# Designing a nanobody against a Paenibacillus UPF0342 protein

A proline in a loop marks one edge of this binding site, beside helices that mix methionines, aromatic rings and glutamates. The target is the UPF0342 protein DFQ01_14211 from Paenibacillus, and the binder is a 113-residue nanobody. All structures and outcomes here come from computed predictions, not from measurements.

Target sequence: MNVYDKAYELAKSLRESAEAQALQAAKRSVDGDPDAKRSLEGFMERQHMLQHQMMSGEEPSPGELEQMNKLYELLTLNPLISQYFEAERRFAVLFEDVNRILGEGLKSLLD

Starting nanobody: DVQLVESGGGLVQPGGSLRLSCAASESFVFFFPNAWYRQGPGEQRELVAVIMGLTGMWYADSVKGRFTISRDNAKNMVYLLMSNLRPEDTAVYYCNRGDGPPWGQGTQVTVSS

In silico complex, binder last:
């Protein structure tokens, strides 16, 4: 019970973080521009499909990684999408910090 | 332009471990794929591992369970933790954001008894 309660509290804290709020605000700004929204949704859909493919064990084709990189570069020409990607990067740093803290706290568990 | 520099290779015995590092000259973007490739003597370059987004990871069958790809976005680093190394893992290892040029110098991993 205590461990699960803390996990839910952590998830809530992540959602309420300044980084998560900035990410949400950046997404709302993209959603307010029909062209930006369409472009970002297309990219996210392609990204989710590739991630699902990789998680199922399927090797990415030689061109798929390059296509994602080129598409990303085109999308960052839109300032709203660029701001969204930067907010997502900052949230990723927070998420990585949380995982590092958990890993450090479990270090030597089985020593 | 983004430059990627590989490091951390060396000579190890079978069963050993190494951690390879890939340093970028500019911030990585979280949703860019970052990949490790390797090329053994007289062989074609092959994809070893990919990391993309929060949970998107892929490994070649030959390295599953032994290699772990990870990323530290605050430090602009991608890592490949290699465990239980075998002679067939001997190769020059490269990191890349796609599957084409430019390629870095790579870092040599040699596994021999």
């Amino acid at each position: 019970m205590n461990v699960y309660d803390k996990a839910y509290e952590l998830a809530k804290s992540l959602r309420e973080s300044a980084e998560a709020q900035a990410l949400q605000a950046a997404k709302r700004s993209v959603d307010g521009d029909p062209d930006a929204k369409r472009s970002l949704e297309g990219f996210m859909e392609r990204q989710h499909m590739l991630q699902h493919q990789m998680m199922s064990g399927e090797e990415p084709s030689p061109g798929e990684l390059e296509q994602m990189n080129k598409l990303y570069e085109l999308l960052t020409l839109n300032p709203l999408i660029s701001q969204y990607f930067e907010a997502e990067r900052r949230f990723a740093v927070l998420f990585e910090d949380v995982n590092r803290i958990l890993g450090e706290g479990l270090k030597s568990l089985l020593d | 332009d983004v430059q990627l520099v590989e490091s951390g290779g060396g000579l190890v015995q079978p069963g050993g471990s190494l951690r390879l590092s890939c340093a970028a000259s500019e911030s990585f973007v979280f949703f860019f794929p970052n990949a490790w490739y390797r090329q053994g003597p007289g062989e074609q370059r092959e994809l070893v591992a990919v990391i993309m987004g929060l949970t998107g990871m892929w490994y070649a069958d030959s390295v599953k369970g032994r290699f772990t790809i990870s990323r530290d976005n605050a430090k602009n680093m991608v890592y490949l933790l290699m465990s239980n190394l075998r002679p067939e893992d001997t190769a020059v290892y490269y990191c890349n954001r796609g599957d084409g040029p430019p390629w870095g110098q790579g870092t040599q991993v040699t596994v021999s008894s």

Numbering runs sequentially along each chain, without an antibody numbering scheme. Mutations are always in the binder. Each mutant is built on, and compared with, the best design so far, which we call the template.

## 1. G98Y+G100R

In CDR3, G98 grazes target L65 and E66, and G100 grazes E66. We evaluate G98Y+G100R for its effect on binding, and the predicted call is unfavorable.

Y98 packs against target L65 and N69, and R100 forms a salt bridge with E73. However, binder P33, L47 and V50 lose their contacts with target M68, P60 and L65, respectively. The added bulk may unsettle existing packing.

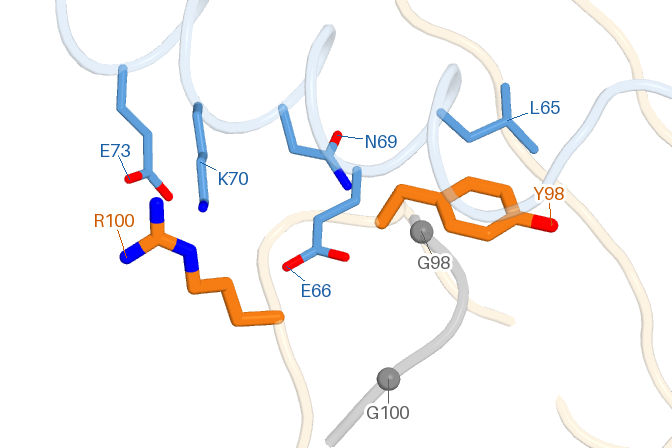
G98Y+G100R near target L65, E66, N69 and E73, with old side chains gray, new ones orange and target residues blue. Here and below, any dashes link polar atoms that lie close in one sampled model; the description keeps to bonds found in a majority of the models.

## 2. W58D+D99I

W58, in CDR2, lies against target M54 and the loop from G57 to P60, hydrogen bonding to the backbone of G57 and E58. D99, in CDR3, hydrogen bonds to the backbone of target G63. On this prediction, W58D+D99I would make binding much weaker.

No reliable pose emerges. Replacing a broad ring with a carboxylate beside target E58 and E59 is a plausible cause, though D99I may contribute.

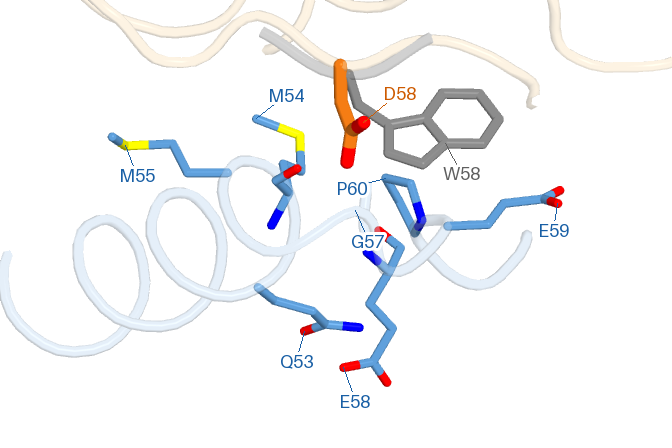
W58D laid onto the template's pose, near target M54 and G57 to P60.

## 3. V29M

V29, in CDR1, has no consistent target contact. The predicted affinity of V29M is essentially unaltered.

Methionine reaches target Y72 and F85, a chemically reasonable match, but these contacts bring no evident benefit. We keep valine.

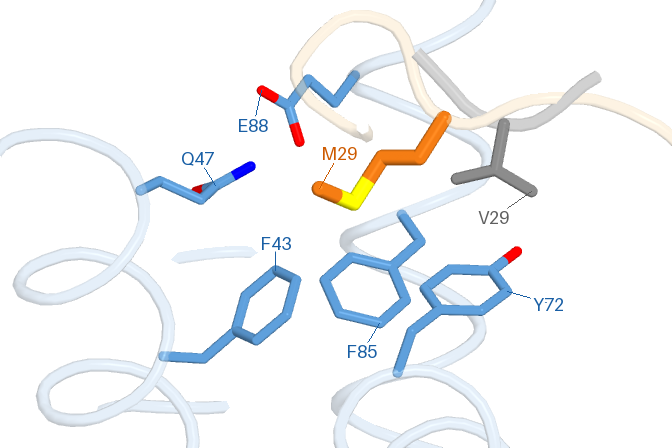
V29M near target Y72, F85 and E88.

## 4. F30S+W58L

F30, in CDR1, rests on target E88 and A92, while W58 covers M54 and the loop. As I read the prediction, F30S+W58L is a large loss for binding.

The complex cannot be placed with confidence. Aromatic packing is removed at two separate patches, so we cannot apportion the damage.

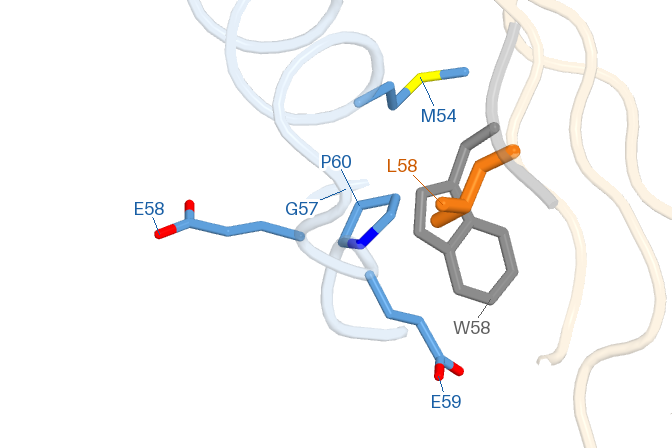
W58L near target M54 and G57 to P60.

## 5. W58R+G98D

This mutant puts charges in place of W58, on the target loop, and G98, which skims target L65 and E66. The modelled outcome for target engagement is a large loss.

Again there is no trustworthy pose. Arginine might seem suited to an acidic loop, but it lacks tryptophan's broad surface, and D98 could be repelled by target E66.

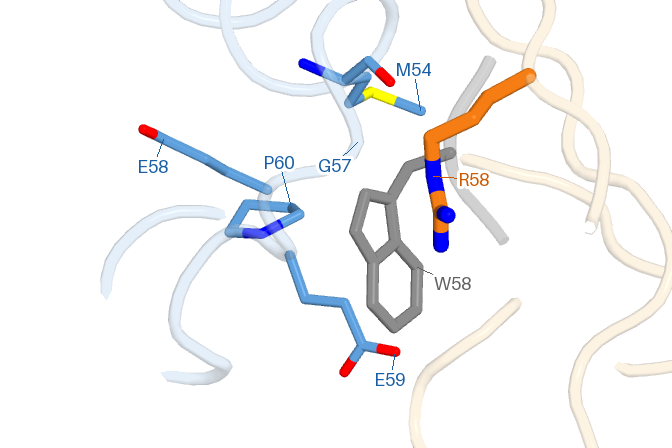
W58R near target M54, E58, E59 and P60.

## 6. W58H

Here only W58 changes, trading the indole that spans target M54 and the loop for a smaller ring. The computed verdict on binding is unfavorable.

H58 retains the hydrogen bond to the target E58 backbone and packs against E59 and P60, but no longer engages M54 or G57. Ring size probably matters.

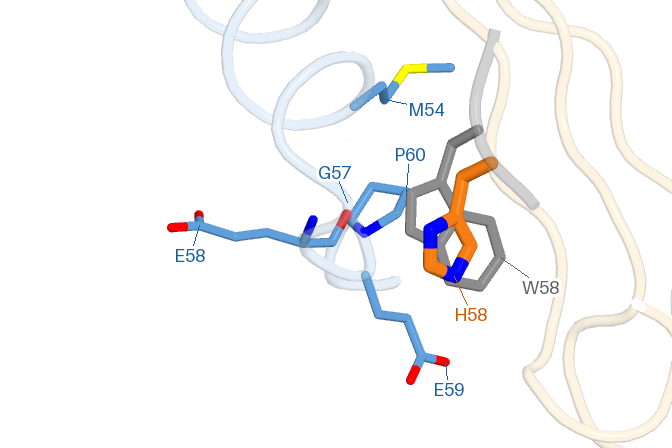
W58H near target M54, G57, E58 and P60.

## 7. F31Y+W58L

F31, in CDR1, contacts target F85 and E88, and W58 lies along the target loop. By this prediction, F31Y+W58L would weaken binding.

The pose shifts. Y31 hydrogen bonds to target E88 and extends its packing to F43, M44, Q47 and Y72, while L58 only brushes M54 and G57. Binder L47 also leaves target P60. Gains in CDR1 apparently fail to offset the looser hold on the loop.

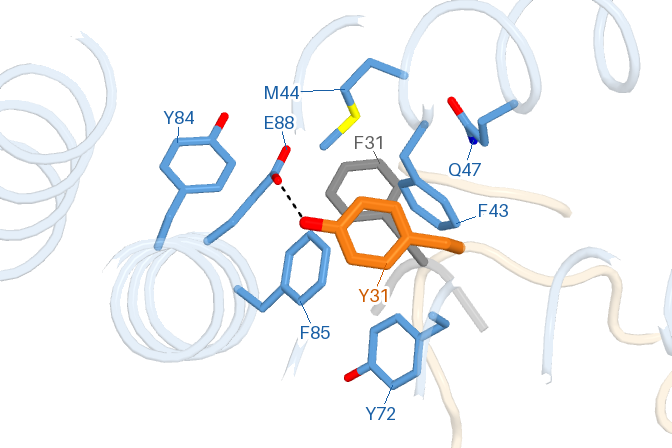
F31Y among target F43, M44, Q47, Y72, F85 and E88.

## 8. S27N+D99I

S27, in CDR1, lightly touches target R89, and D99 bonds to the target G63 backbone. Predicted affinity for S27N+D99I is compromised.

N27 packs against target R89, and I99 against E66 and N69. Isoleucine may be an awkward partner for these polar residues, but neither mutation is tested alone.

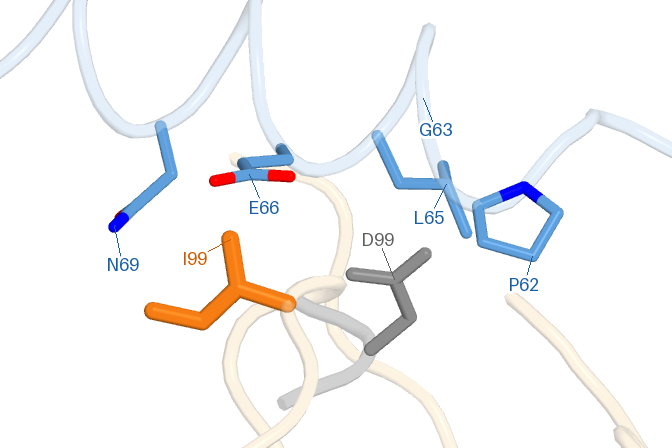
D99I near target P62, G63, E66 and N69.

## 9. D99A

D99A trims away the carboxylate of the residue that bonds to the target G63 backbone. The way I see the model, this is a gain for binding.

A99 packs against target P62, and its backbone hydrogen bonds to E66. The binder also adjusts elsewhere: the F31 backbone gains a bond to target Q47, while the M52 backbone loses one to Q51. Removing a negative charge near target E66 without adding bulk probably helps. D99A enters the template.

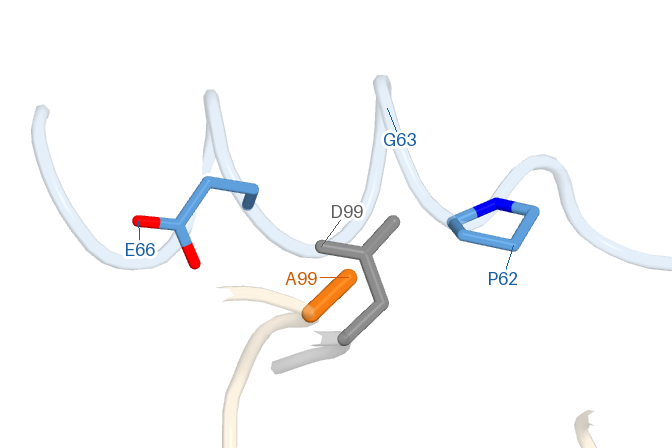
D99A beside target P62, G63 and E66.

## 10. V50D

V50, in CDR2, sits against target M54 and P60. The predicted outcome of V50D is a severe loss of engagement.

No dependable pose is found. A carboxylate among these nonpolar side chains would probably give up water without gaining a polar partner.

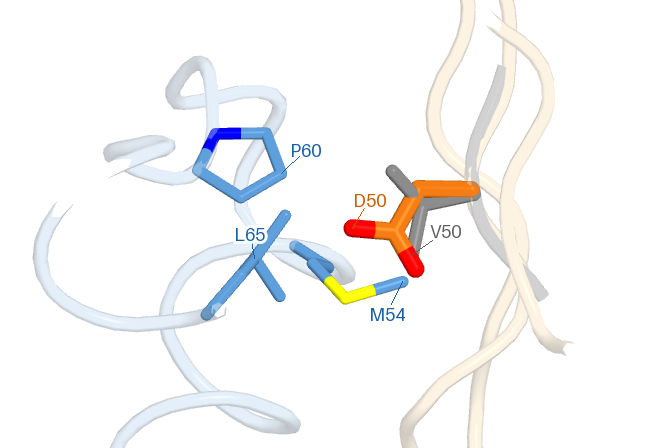
V50D laid onto the template's pose, near target M54, P60 and L65.

## 11. F31P+W58R

F31 now packs against target E88 and bonds through its backbone to Q47, while W58 covers M54, G57, E59 and P60. The predicted call on F31P+W58R is strongly unfavorable.

P31 contacts only target Y72, and R58 engages only G57. Proline has no backbone NH and restricts loop shape, so it may disturb CDR1 while arginine leaves much of the tryptophan's patch uncovered.

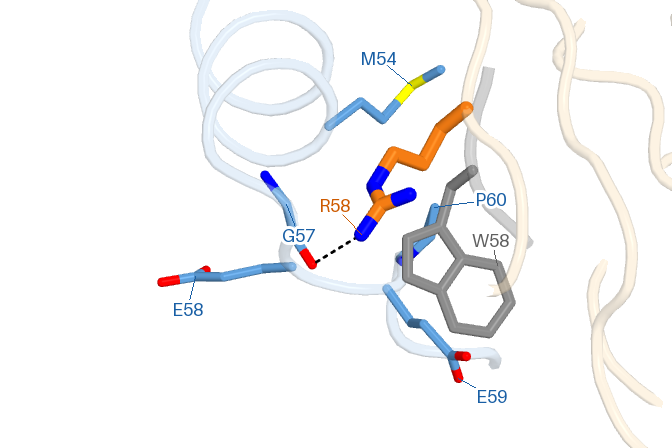
W58R beside target M54 and G57 to P60.

## 12. V50L

V50L lengthens the side chain facing target M54 and P60 while keeping it nonpolar. On this prediction, binding would be weaker.

L50 keeps both partners and adds target L65, so the contacts do not explain the loss. Taken with V50D, it suggests that both shape and nonpolar character matter here.

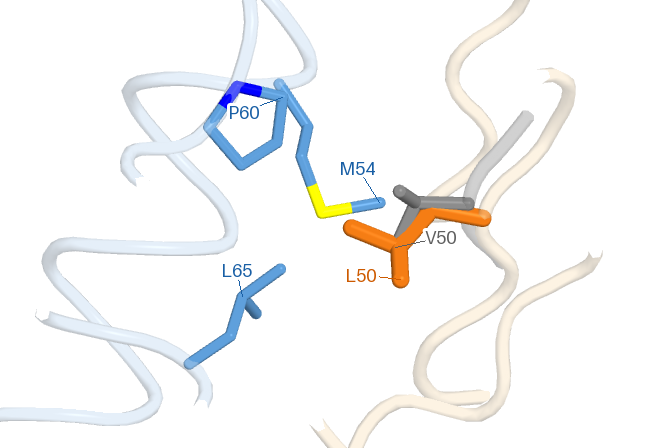
V50L among target M54, P60 and L65.

## 13. F31L+F32G

F31 contacts target Q47 and E88, and its neighbor F32 packs against F43, M68, N69 and Y72. Predicted affinity for F31L+F32G is improved.

L31 preserves the old contacts and adds target A92, whereas G32 hardly touches the target. Binder P33 now packs against target M68 and N69 and gains a backbone hydrogen bond to N69. A slimmer, more flexible CDR1 may seat better, although we cannot credit either mutation separately. Both join D99A in the template.

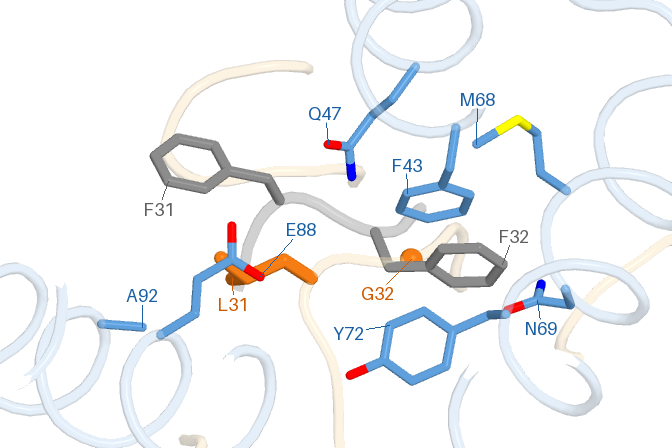
F31L+F32G near target F43, Q47, N69, Y72, E88 and A92.

## 14. G32K+G56I

G32 skims target N69 and Y72, and G56, in CDR2, skims Q51, M54 and M55. To my eye, the prediction makes G32K+G56I a loss for binding.

K32 hydrogen bonds to target N69 and forms a salt bridge with E73, while I56 packs against Q51, M54 and M55. Meanwhile, binder P33 loses its hold on target N69. One or both glycines may allow a close fit that larger residues disrupt.

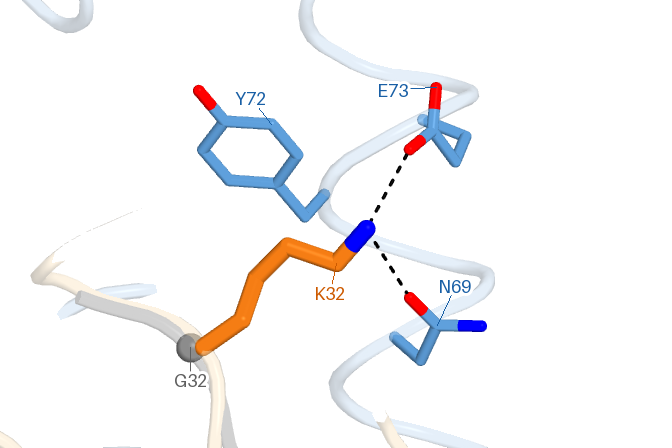
G32K near target N69, Y72 and E73.

## 15. T55V+W58R

T55, in CDR2, touches target F95, and W58 packs along the target loop and bonds to its backbone. The computed outcome of T55V+W58R is a large loss of engagement.

V55 contacts target M55 instead of F95. R58 keeps the tryptophan's packing partners but loses its hydrogen bonds, and binder L47 leaves target P60. Touching the same residues is apparently not enough, though T55V may share the blame.

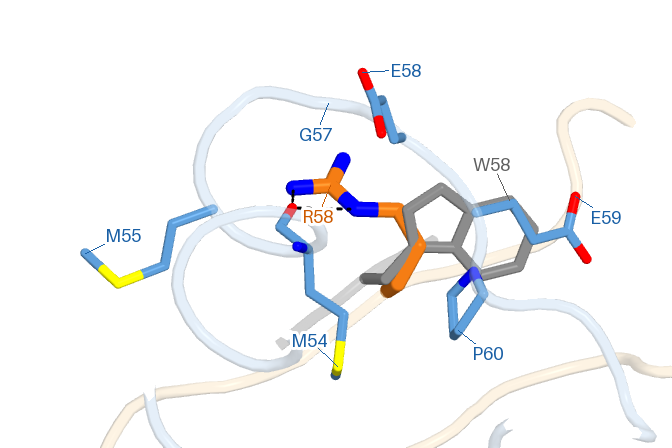
W58R near target M54, M55 and G57 to P60.

## 16. V29S+F30A

In the current template, neither V29 nor F30 makes a steady target contact. We evaluate V29S+F30A, and the predicted call for binding is strongly favorable.

S29 packs against target Y72 and F85, hydrogen bonds to E88, and bonds through its backbone to Y72. The A30 backbone also bonds to target E88, and binder L31 reaches target F43 and M44. Smaller side chains probably let CDR1 approach closely enough for these polar contacts, which V29M did not make in the starting design. Both mutations enter the template together.

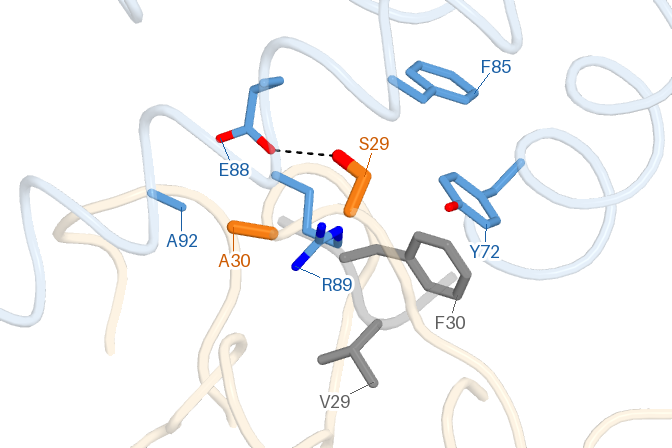
V29S+F30A near target Y72, F85, E88 and R89, with the old binder laid onto the new pose.

## 17. G53S+R97K

G53, in CDR2, grazes target Q47 and Q51, and R97, at the base of CDR3, grazes L65 and N69. By this prediction, G53S+R97K would make binding weaker.

S53 hydrogen bonds to target Q51, and K97 packs against N69. However, binder S29 loses its bonds to target Y72 and E88 and its packing on F85. Even modest mutations seem able to unseat a neighboring loop.

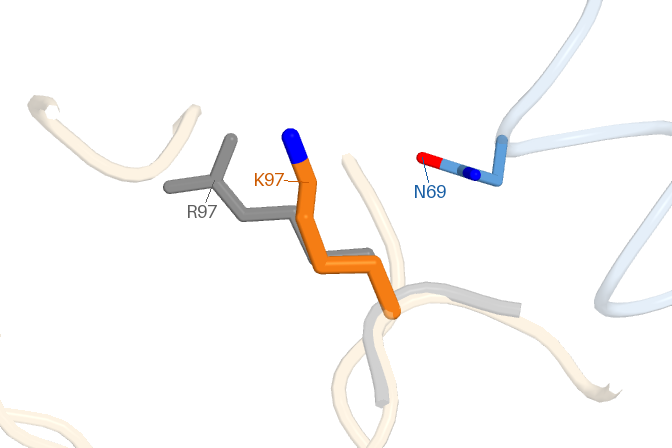
R97K beside target N69.

## 18. W58L

W58 packs against target M54, G57, E59 and P60 and bonds to the G57 backbone. With W58L alone, predicted affinity is severely compromised.

Leucine touches the same residues but has no side-chain hydrogen bond donor. Across the interface, binder S29 and A30 lose their bonds to target E88. The tryptophan may therefore help position the whole nanobody.

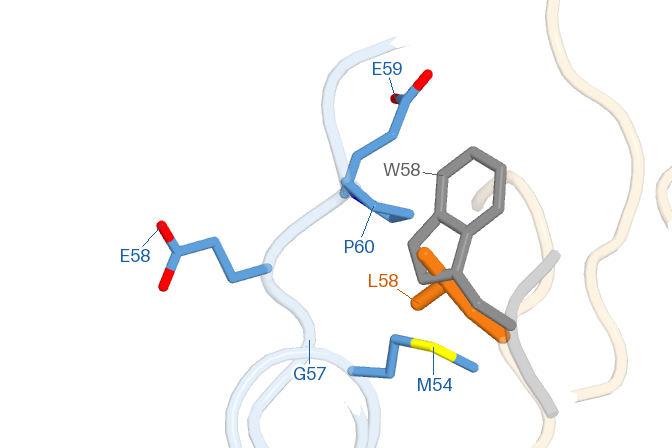
W58L against target M54, G57, E59 and P60.

## 19. A30N+L31Q

The A30 backbone bonds to target E88, while L31 packs against F43, M44, F85 and E88 and bonds through its backbone to Q47. As I read the prediction, A30N+L31Q is a large loss for binding.

Q31 adds hydrogen bonds to target Q47 and E88 but loses M44, and N30 gives up the bond to E88. Binder L54 and T55 also leave target F91 and F95, respectively. The new polar contacts probably cannot repay the lost packing and the cost of burying an amide.

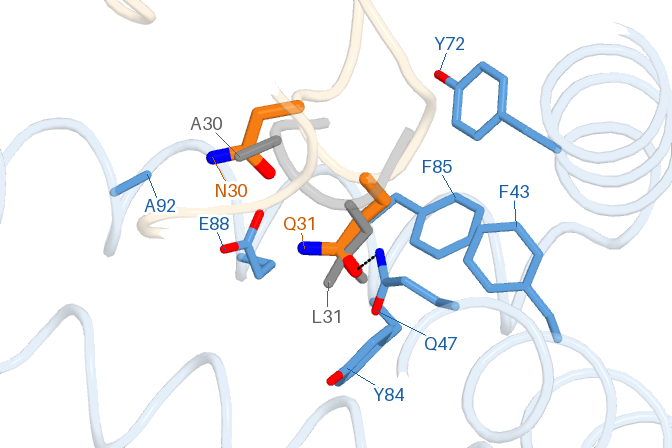
A30N+L31Q near target F43, Q47, F85, E88 and A92.

## What the predictions favor

The best design is mutant 16, which carries V29S+F30A+F31L+F32G+D99A. It has a confidently modelled interface and is predicted to bind much better than the starting nanobody.

Final nanobody: DVQLVESGGGLVQPGGSLRLSCAASESFSALGPNAWYRQGPGEQRELVAVIMGLTGMWYADSVKGRFTISRDNAKNMVYLLMSNLRPEDTAVYYCNRGAGPPWGQGTQVTVSS

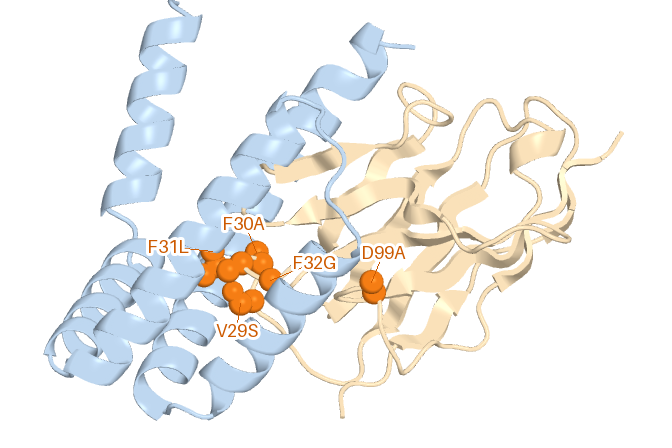
The final complex, with the target pale blue, the binder pale orange and side chains that differ from the start as orange spheres.

At target M54 and the G57 to P60 loop, the predictions favor tryptophan at binder position 58, supplying a broad ring and a hydrogen bond to the target backbone. Every mutant that replaces it fares worse. Beside it, position 50 prefers valine to either leucine or aspartate.

Around target Y72, F85 and E88, they favor a compact CDR1: serine at 29 and alanine at 30 for close hydrogen bonding, leucine at 31 for the nonpolar patch at F43 and M44, and glycine at 32. These preferences come from paired mutations. Near target P62 and E66, binder position 99 does best small and uncharged.

The modelled interface also rests on binder L47, P33, M52 and L54 packing against target P60, M68, M54 and F95, respectively, and on framework R71 and N73 engaging target E96. These binder positions are never varied, so their preferences remain open.

The predictions argue against charge in the nonpolar patches and against enlarging small residues merely to add contacts. A new salt bridge or hydrogen bond repeatedly fails to help when the surrounding packing slips.